Side-chain changes in a minibinder against a ribosomal subunit interface protein

The target is a ribosomal subunit interface protein from Bacteroidales.

Target sequence: MEIRLKALKFDASEKLAAFVEKKVARLAKFFDGVAQEAEVSLEDCKEGKKAKIQIGIPGDTLIIERVADTFENAVTACVDAMKEKMTRAKERKYDK

Starting binder sequence: SLSLKEARSYARSTVNFVTDAEEDDGEPVTNEDVELFLYFLFPKVPSAVEYKQILAALKEALKTAPESEKDATRKAIKGVEHFIKKLQ

The predicted pose of the binder on its target:
Amino acid sequence: MEIRLKALKFDASEKLAAFVEKKVARLAKFFDGVAQEAEVSLEDCKEGKKAKIQIGIPGDTLIIERVADTFENAVTACVDAMKEKMTRAKERKYDK
Amino acid sequence: SLSLKEARSYARSTVNFVTDAEEDDGEPVTNEDVELFLYFLFPKVPSAVEYKQILAALKEALKTAPESEKDATRKAIKGVEHFIKKLQ
């Protein structure tokens, strides 16, 4: 699975980009052979640091968006929420 | 239910997941990580019988695992045991 990072209207530091890739890489492993790509969008908004993670799986697109005081915290919140969403999406798709 | 070949293949995939995930991000693989991986490994949601077949294959694999794989194999076993317990 490919991971694409988009920093909207700012330049993400190498440290931030590496943190994002590392955090999202674990998500990619859950989909071994299933998901095609993950897109992470970062935006510095008035309400805080916004992160969005979008993962395409067969028959669905999983999207989580979170705002936090740092991009790292926002990405972490997205990853945690995405794990729950992935479990529910699989249950709906493969139920009985 | 799974064939013996299928159970061994799923067991191998689970050990590889633990090894590769920890290598990629440097964080310990948790029981919940193994559970989620197994949810997406199967083409349909497996029964407790199928998870028990994978567990047996993992325990068999542990007996012959090289030292470099024993830790990952033990973590895979713990994760599958954790999930089986949740199904009860």

Every structure and binding outcome here is predicted from modeled complexes, not measured.

Step 1. E22L+K44I replaces two charged binder residues with hydrophobic ones. E22, in helix 1, grazes target R26, and K44, in a loop, grazes target Y94. Where these changes are made, predicted affinity slips, and the starting design remains the running best. The variant has no reliable placement on the target, and the faint original contacts do not explain the loss.

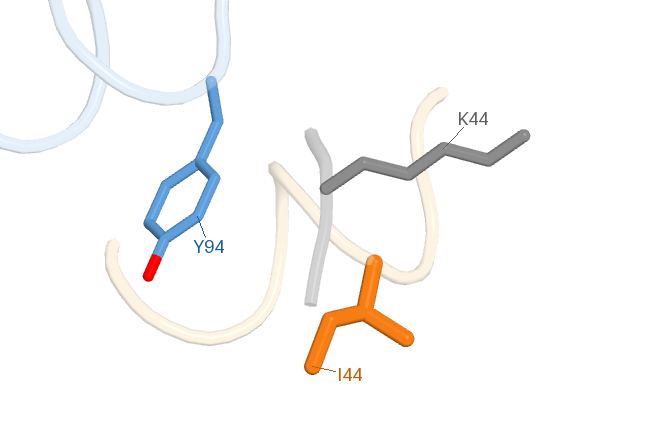
K44I near target Y94, overlaid on the earlier pose, with the old side chain gray, the new one orange and the target residue blue. Dashes in these pictures mark polar contacts in a single prediction; some don't hold up in repeat predictions, and the text doesn't count them.

Step 2. D33A+L36F alters helix 2, where D33 forms salt bridges with target R26 and K83 and touches F30, while L36 rests against target F30, K83 and M86. The pair renders the binder far less potent in predicted binding and is dropped. No dependable complex emerges. Lost charge pairing, crowding by the new ring, or both may be responsible.

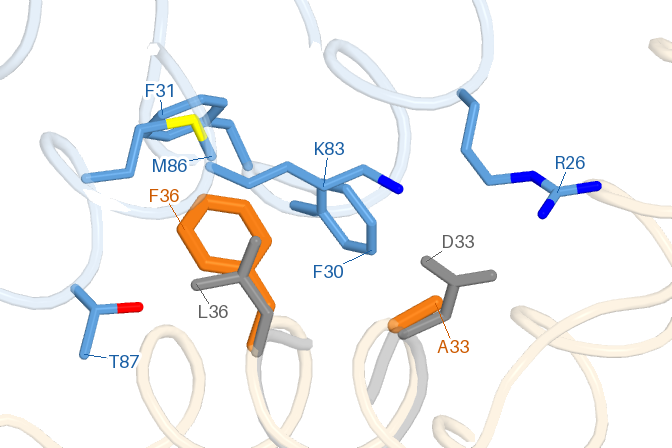
D33A+L36F overlaid on the earlier pose, with target R26, F30, F31, K83, M86 and T87.

Step 3. L87I changes a helix 4 leucine that has no consistent contact with the target. For this variant, predicted affinity rises, and it becomes the running best. I87 lies against target Y94, and binder P28 gains a backbone hydrogen bond to target R26. Moving the side-chain branch probably presents a better-fitting nonpolar surface to the tyrosine ring.

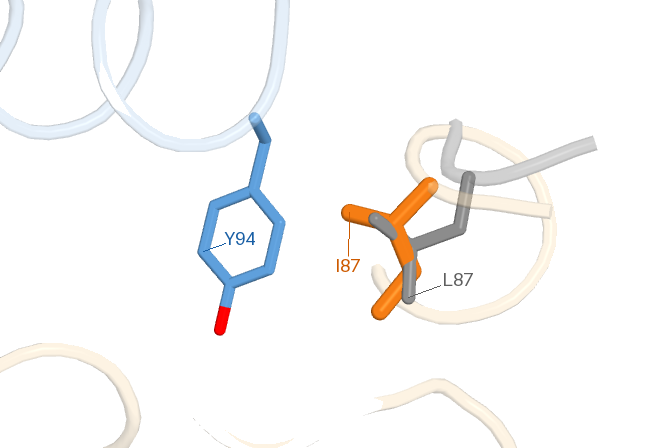
L87I beside target Y94, with the old binder overlaid on the new pose.

Step 4. F17M removes a helix 1 ring that lies across target K29 and F30. The binder bearing it is predicted to stick far worse than the running best, so F17 stays. The model cannot place the variant with confidence. A flexible methionine likely substitutes poorly for the broad, rigid face of phenylalanine.

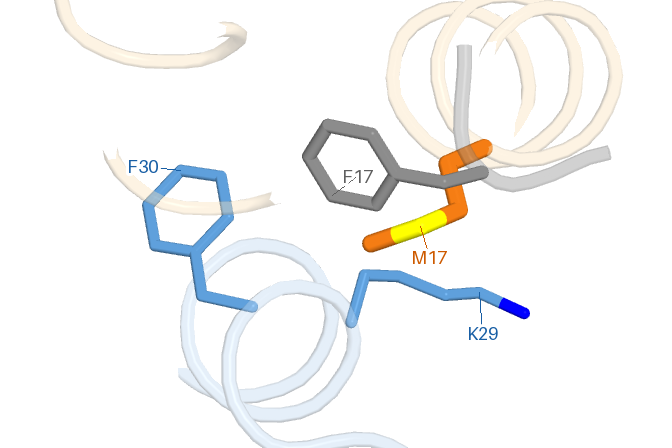
F17M with target K29 and F30.

Step 5. D33W+Y51V replaces the aspartate that pairs with target R26 and K83 beside F30, along with a helix 3 tyrosine that hydrogen-bonds to target Y94. In the prediction, the pair seems to hurt binding badly, and it is set aside. The bound arrangement is uncertain. Both changes remove polar partners and tryptophan adds bulk, so either could account for the result.

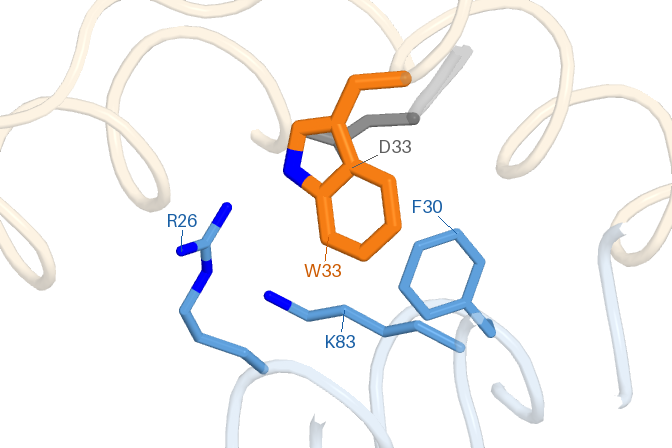
D33W with target R26, F30 and K83.

Step 6. K86F replaces a helix 4 lysine that sits close to another positive charge, target K90. With this change, computed affinity climbs, and the running best now carries K86F+L87I. F86 nestles among target K90, E91, Y94 and K96, with a backbone hydrogen bond to K96. Elsewhere, binder D20 meets target K29, while binder V45 leaves target Y94. The gain plausibly combines relief of repulsion with packing against the tyrosine and the carbon stems of its charged neighbors.

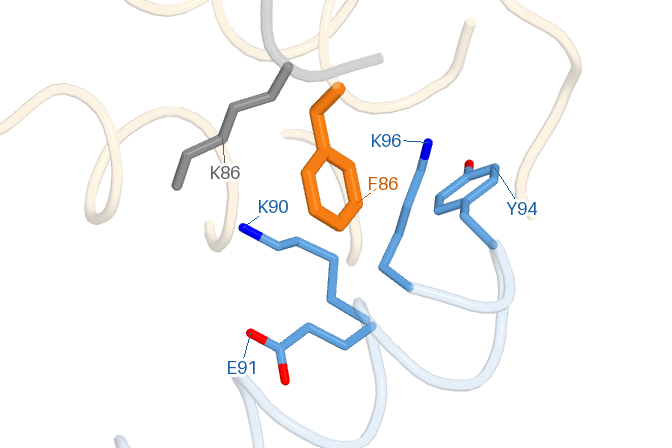
K86F with target K90, E91, Y94 and K96.

Step 7. E35P removes a helix 2 glutamate that forms a salt bridge with target K90. It renders the binder less potent in modeled binding, so E35 is retained. Proline only brushes K90, and nearby contacts shift: binder L36 trades target K83 for K90, and binder Y39 loses target Y94. The missing charge pair and proline's tendency to distort helices are both likely costs.

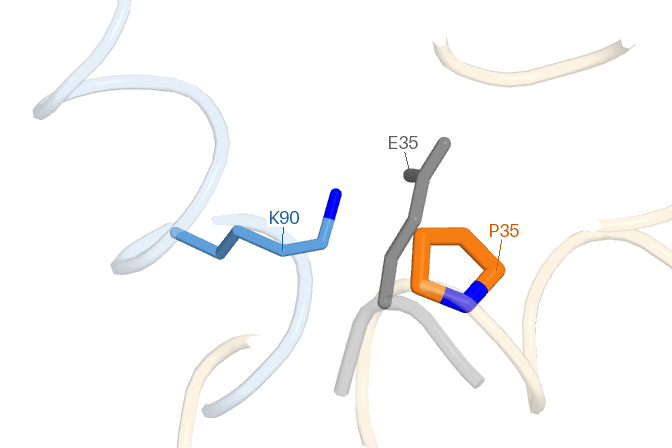
E35P with target K90.

Step 8. E22I+L36F changes the glutamate at the edge of target R26 and the leucine seated on target F30, K83 and M86. For this variant, expected affinity falls far below the running best, which stands. No trustworthy pose results. L36F also appears in step 2, suggesting that a ring fits poorly here, although neither step isolates it.

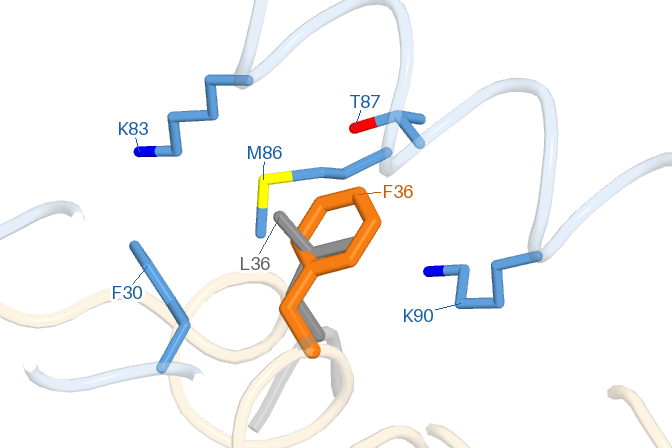
L36F overlaid on the earlier pose, with target F30, K83, M86, T87 and K90.

Step 9. D33I changes only the aspartate, which in the running best touches target F30 and pairs with target K83. The binder bearing it is predicted to hold the target far worse and is not kept. Its placement is unresolved. Since isoleucine could still offer packing, the site probably needs a compact, negatively charged group.

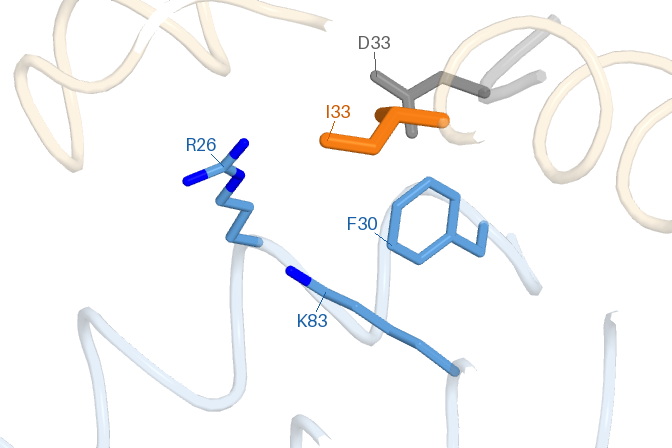
D33I with target R26, F30 and K83.

Step 10. F83D puts an acid in place of a helix 4 ring that leans on target K90 and Y94. The change seems to hurt predicted binding severely, and F83 stays. D83 forms a salt bridge with K90, but binder E35 loses its own bridge to that lysine, and neither D83 nor binder Y39 packs against target Y94. The binder apparently gives up packing merely to exchange one charge pair for another.

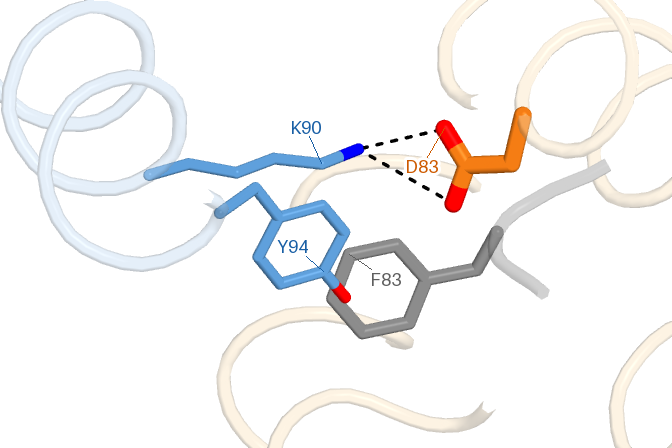
F83D with target K90 and Y94.

Step 11. L36I+F86Y makes two conservative changes. L36 contacts target F30, K83 and M86, while F86 contacts target K90, E91, Y94 and K96. Where both are made, predicted affinity drops sharply, and neither is carried forward. I36 keeps the same partners, whereas Y86 loses E91 and K96, including the backbone hydrogen bond. This points toward the added hydroxyl, but a poorer fit of isoleucine in helix 2 cannot be excluded.

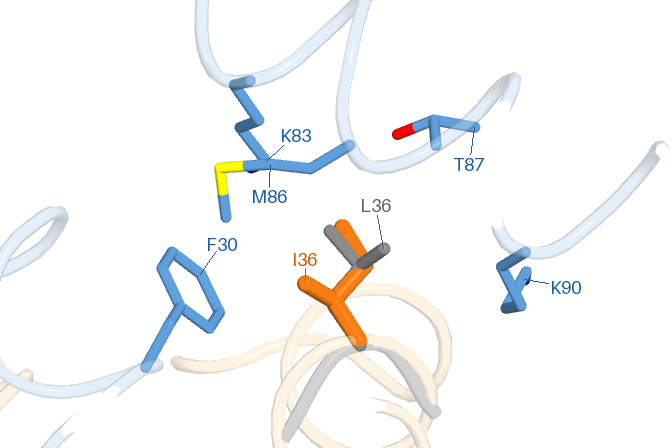
L36I with target F30, K83, M86, T87 and K90.

Step 12. L36P replaces the same leucine, on target F30, K83 and M86, with proline. It renders the binder far less potent in the prediction, so L36 remains. The model finds no convincing complex. Proline probably both shortens the hydrophobic reach and disturbs the helix that holds neighboring interface residues.

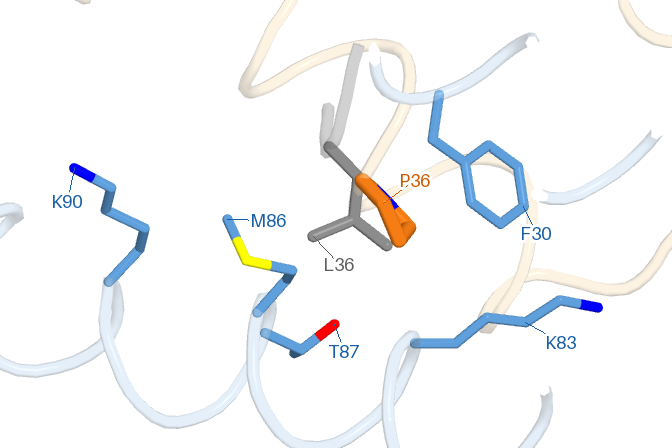
L36P with target F30, K83, M86, T87 and K90.

Step 13. Y39W enlarges a helix 2 aromatic residue lying along target A89, K90, K93 and Y94. For this variant, computed affinity falls steeply relative to the running best, and Y39 is kept. Tryptophan touches the same residues. Binder F40 and V45 gain contacts, while binder L36 loses target K83. The larger ring may shift the helix, but the contacts alone do not explain so large a loss.

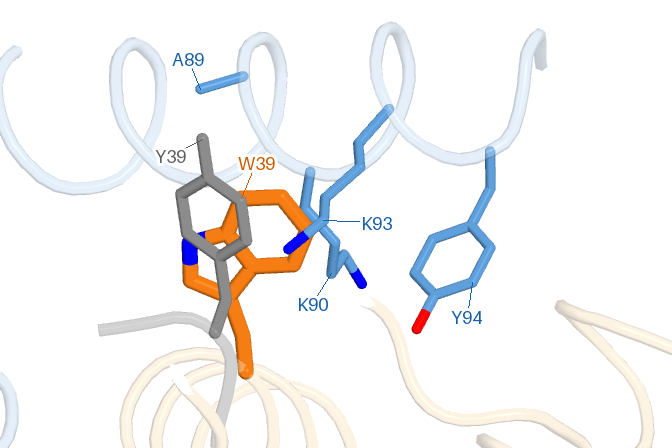
Y39W with target A89, K90, K93 and Y94.

Step 14. D33M+P43Y changes the aspartate that meets target F30 and K83, plus a loop proline that skims target V34. The binder bearing both is expected to stick far worse than the running best and is discarded. No reliable contacts can be assigned. Losing the aspartate's charge would fit steps 2, 5 and 9, though the loop change may contribute.

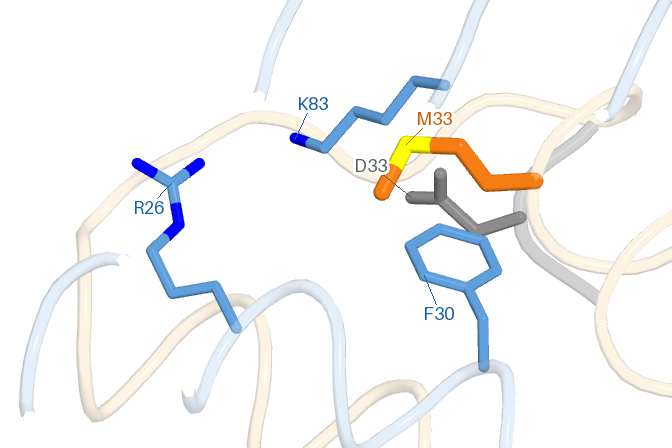
D33M with target R26, F30 and K83.

Step 15. E32L+L41S alters both ends of helix 2, where E32 hydrogen-bonds to target T87 and L41 lightly touches target V34. The pair seems to help predicted binding greatly, and both changes join the running best. L32 only grazes target K83, T87 and K90. S41 makes a backbone-to-backbone hydrogen bond with target F30 and also hydrogen-bonds to the backbone of target G33. Small, polar serine may let the binder settle where the target helix turns into a loop, but neither change is tested alone.

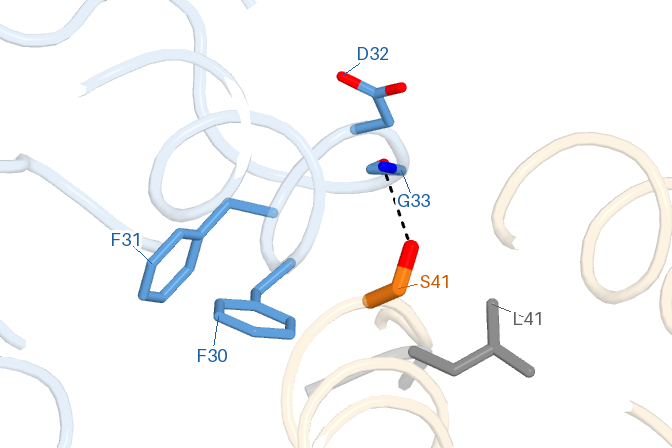
L41S with target F30, F31, D32 and G33.

Step 16. I87W enlarges the helix 4 isoleucine resting on target Y94. Where it is made, modeled affinity drops markedly, and I87 stays. W87 still meets Y94, but binder F86 loses its packing against target K90, E91 and Y94. The bulky indole probably displaces its neighbor.

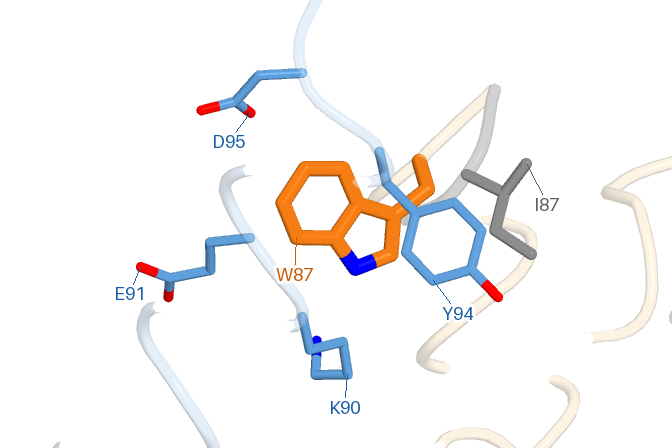
I87W with target K90, E91, Y94 and D95.

The best design overall is that of step 15, which carries E32L+L41S+K86F+L87I and is predicted to bind far better than the starting design.

Final binder sequence: SLSLKEARSYARSTVNFVTDAEEDDGEPVTNLDVELFLYFSFPKVPSAVEYKQILAALKEALKTAPESEKDATRKAIKGVEHFIKFIQ

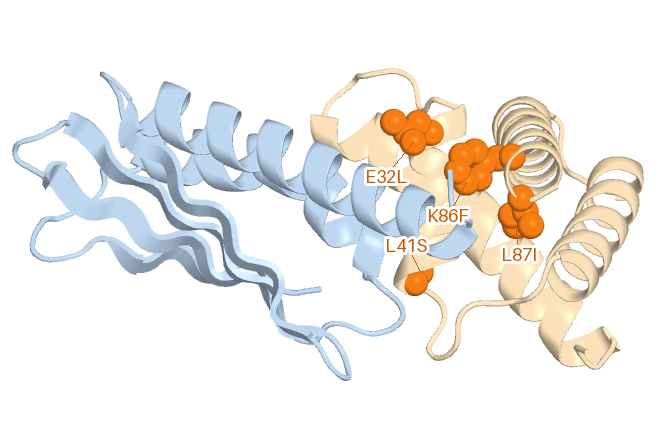
The final complex, with the target pale blue, the binder pale orange and side chains that differ from the start shown as orange spheres.

The predictions favor a binder that covers two patches, each an aromatic residue flanked by positive charges. Around target F30, they favor an aromatic ring at binder position 17, aspartate at 33 to pair with target R26 and K83, and leucine at 36. Binder F37 and F40 add packing, and binder D24 and D25 add salt bridges, though these are never varied. Serine at 41, bonding to the target backbone, is favored in combination with leucine at 32.

Around target Y94 and K90, the predictions favor tyrosine at binder position 39, phenylalanine at 83 and 86, isoleucine at 87, and glutamate at 35 to pair with the lysine. They disfavor a positive charge beside target K90, a nonpolar residue at binder position 33, proline within helix 2, an acid in place of the ring at 83, and tryptophan at 39 or 87.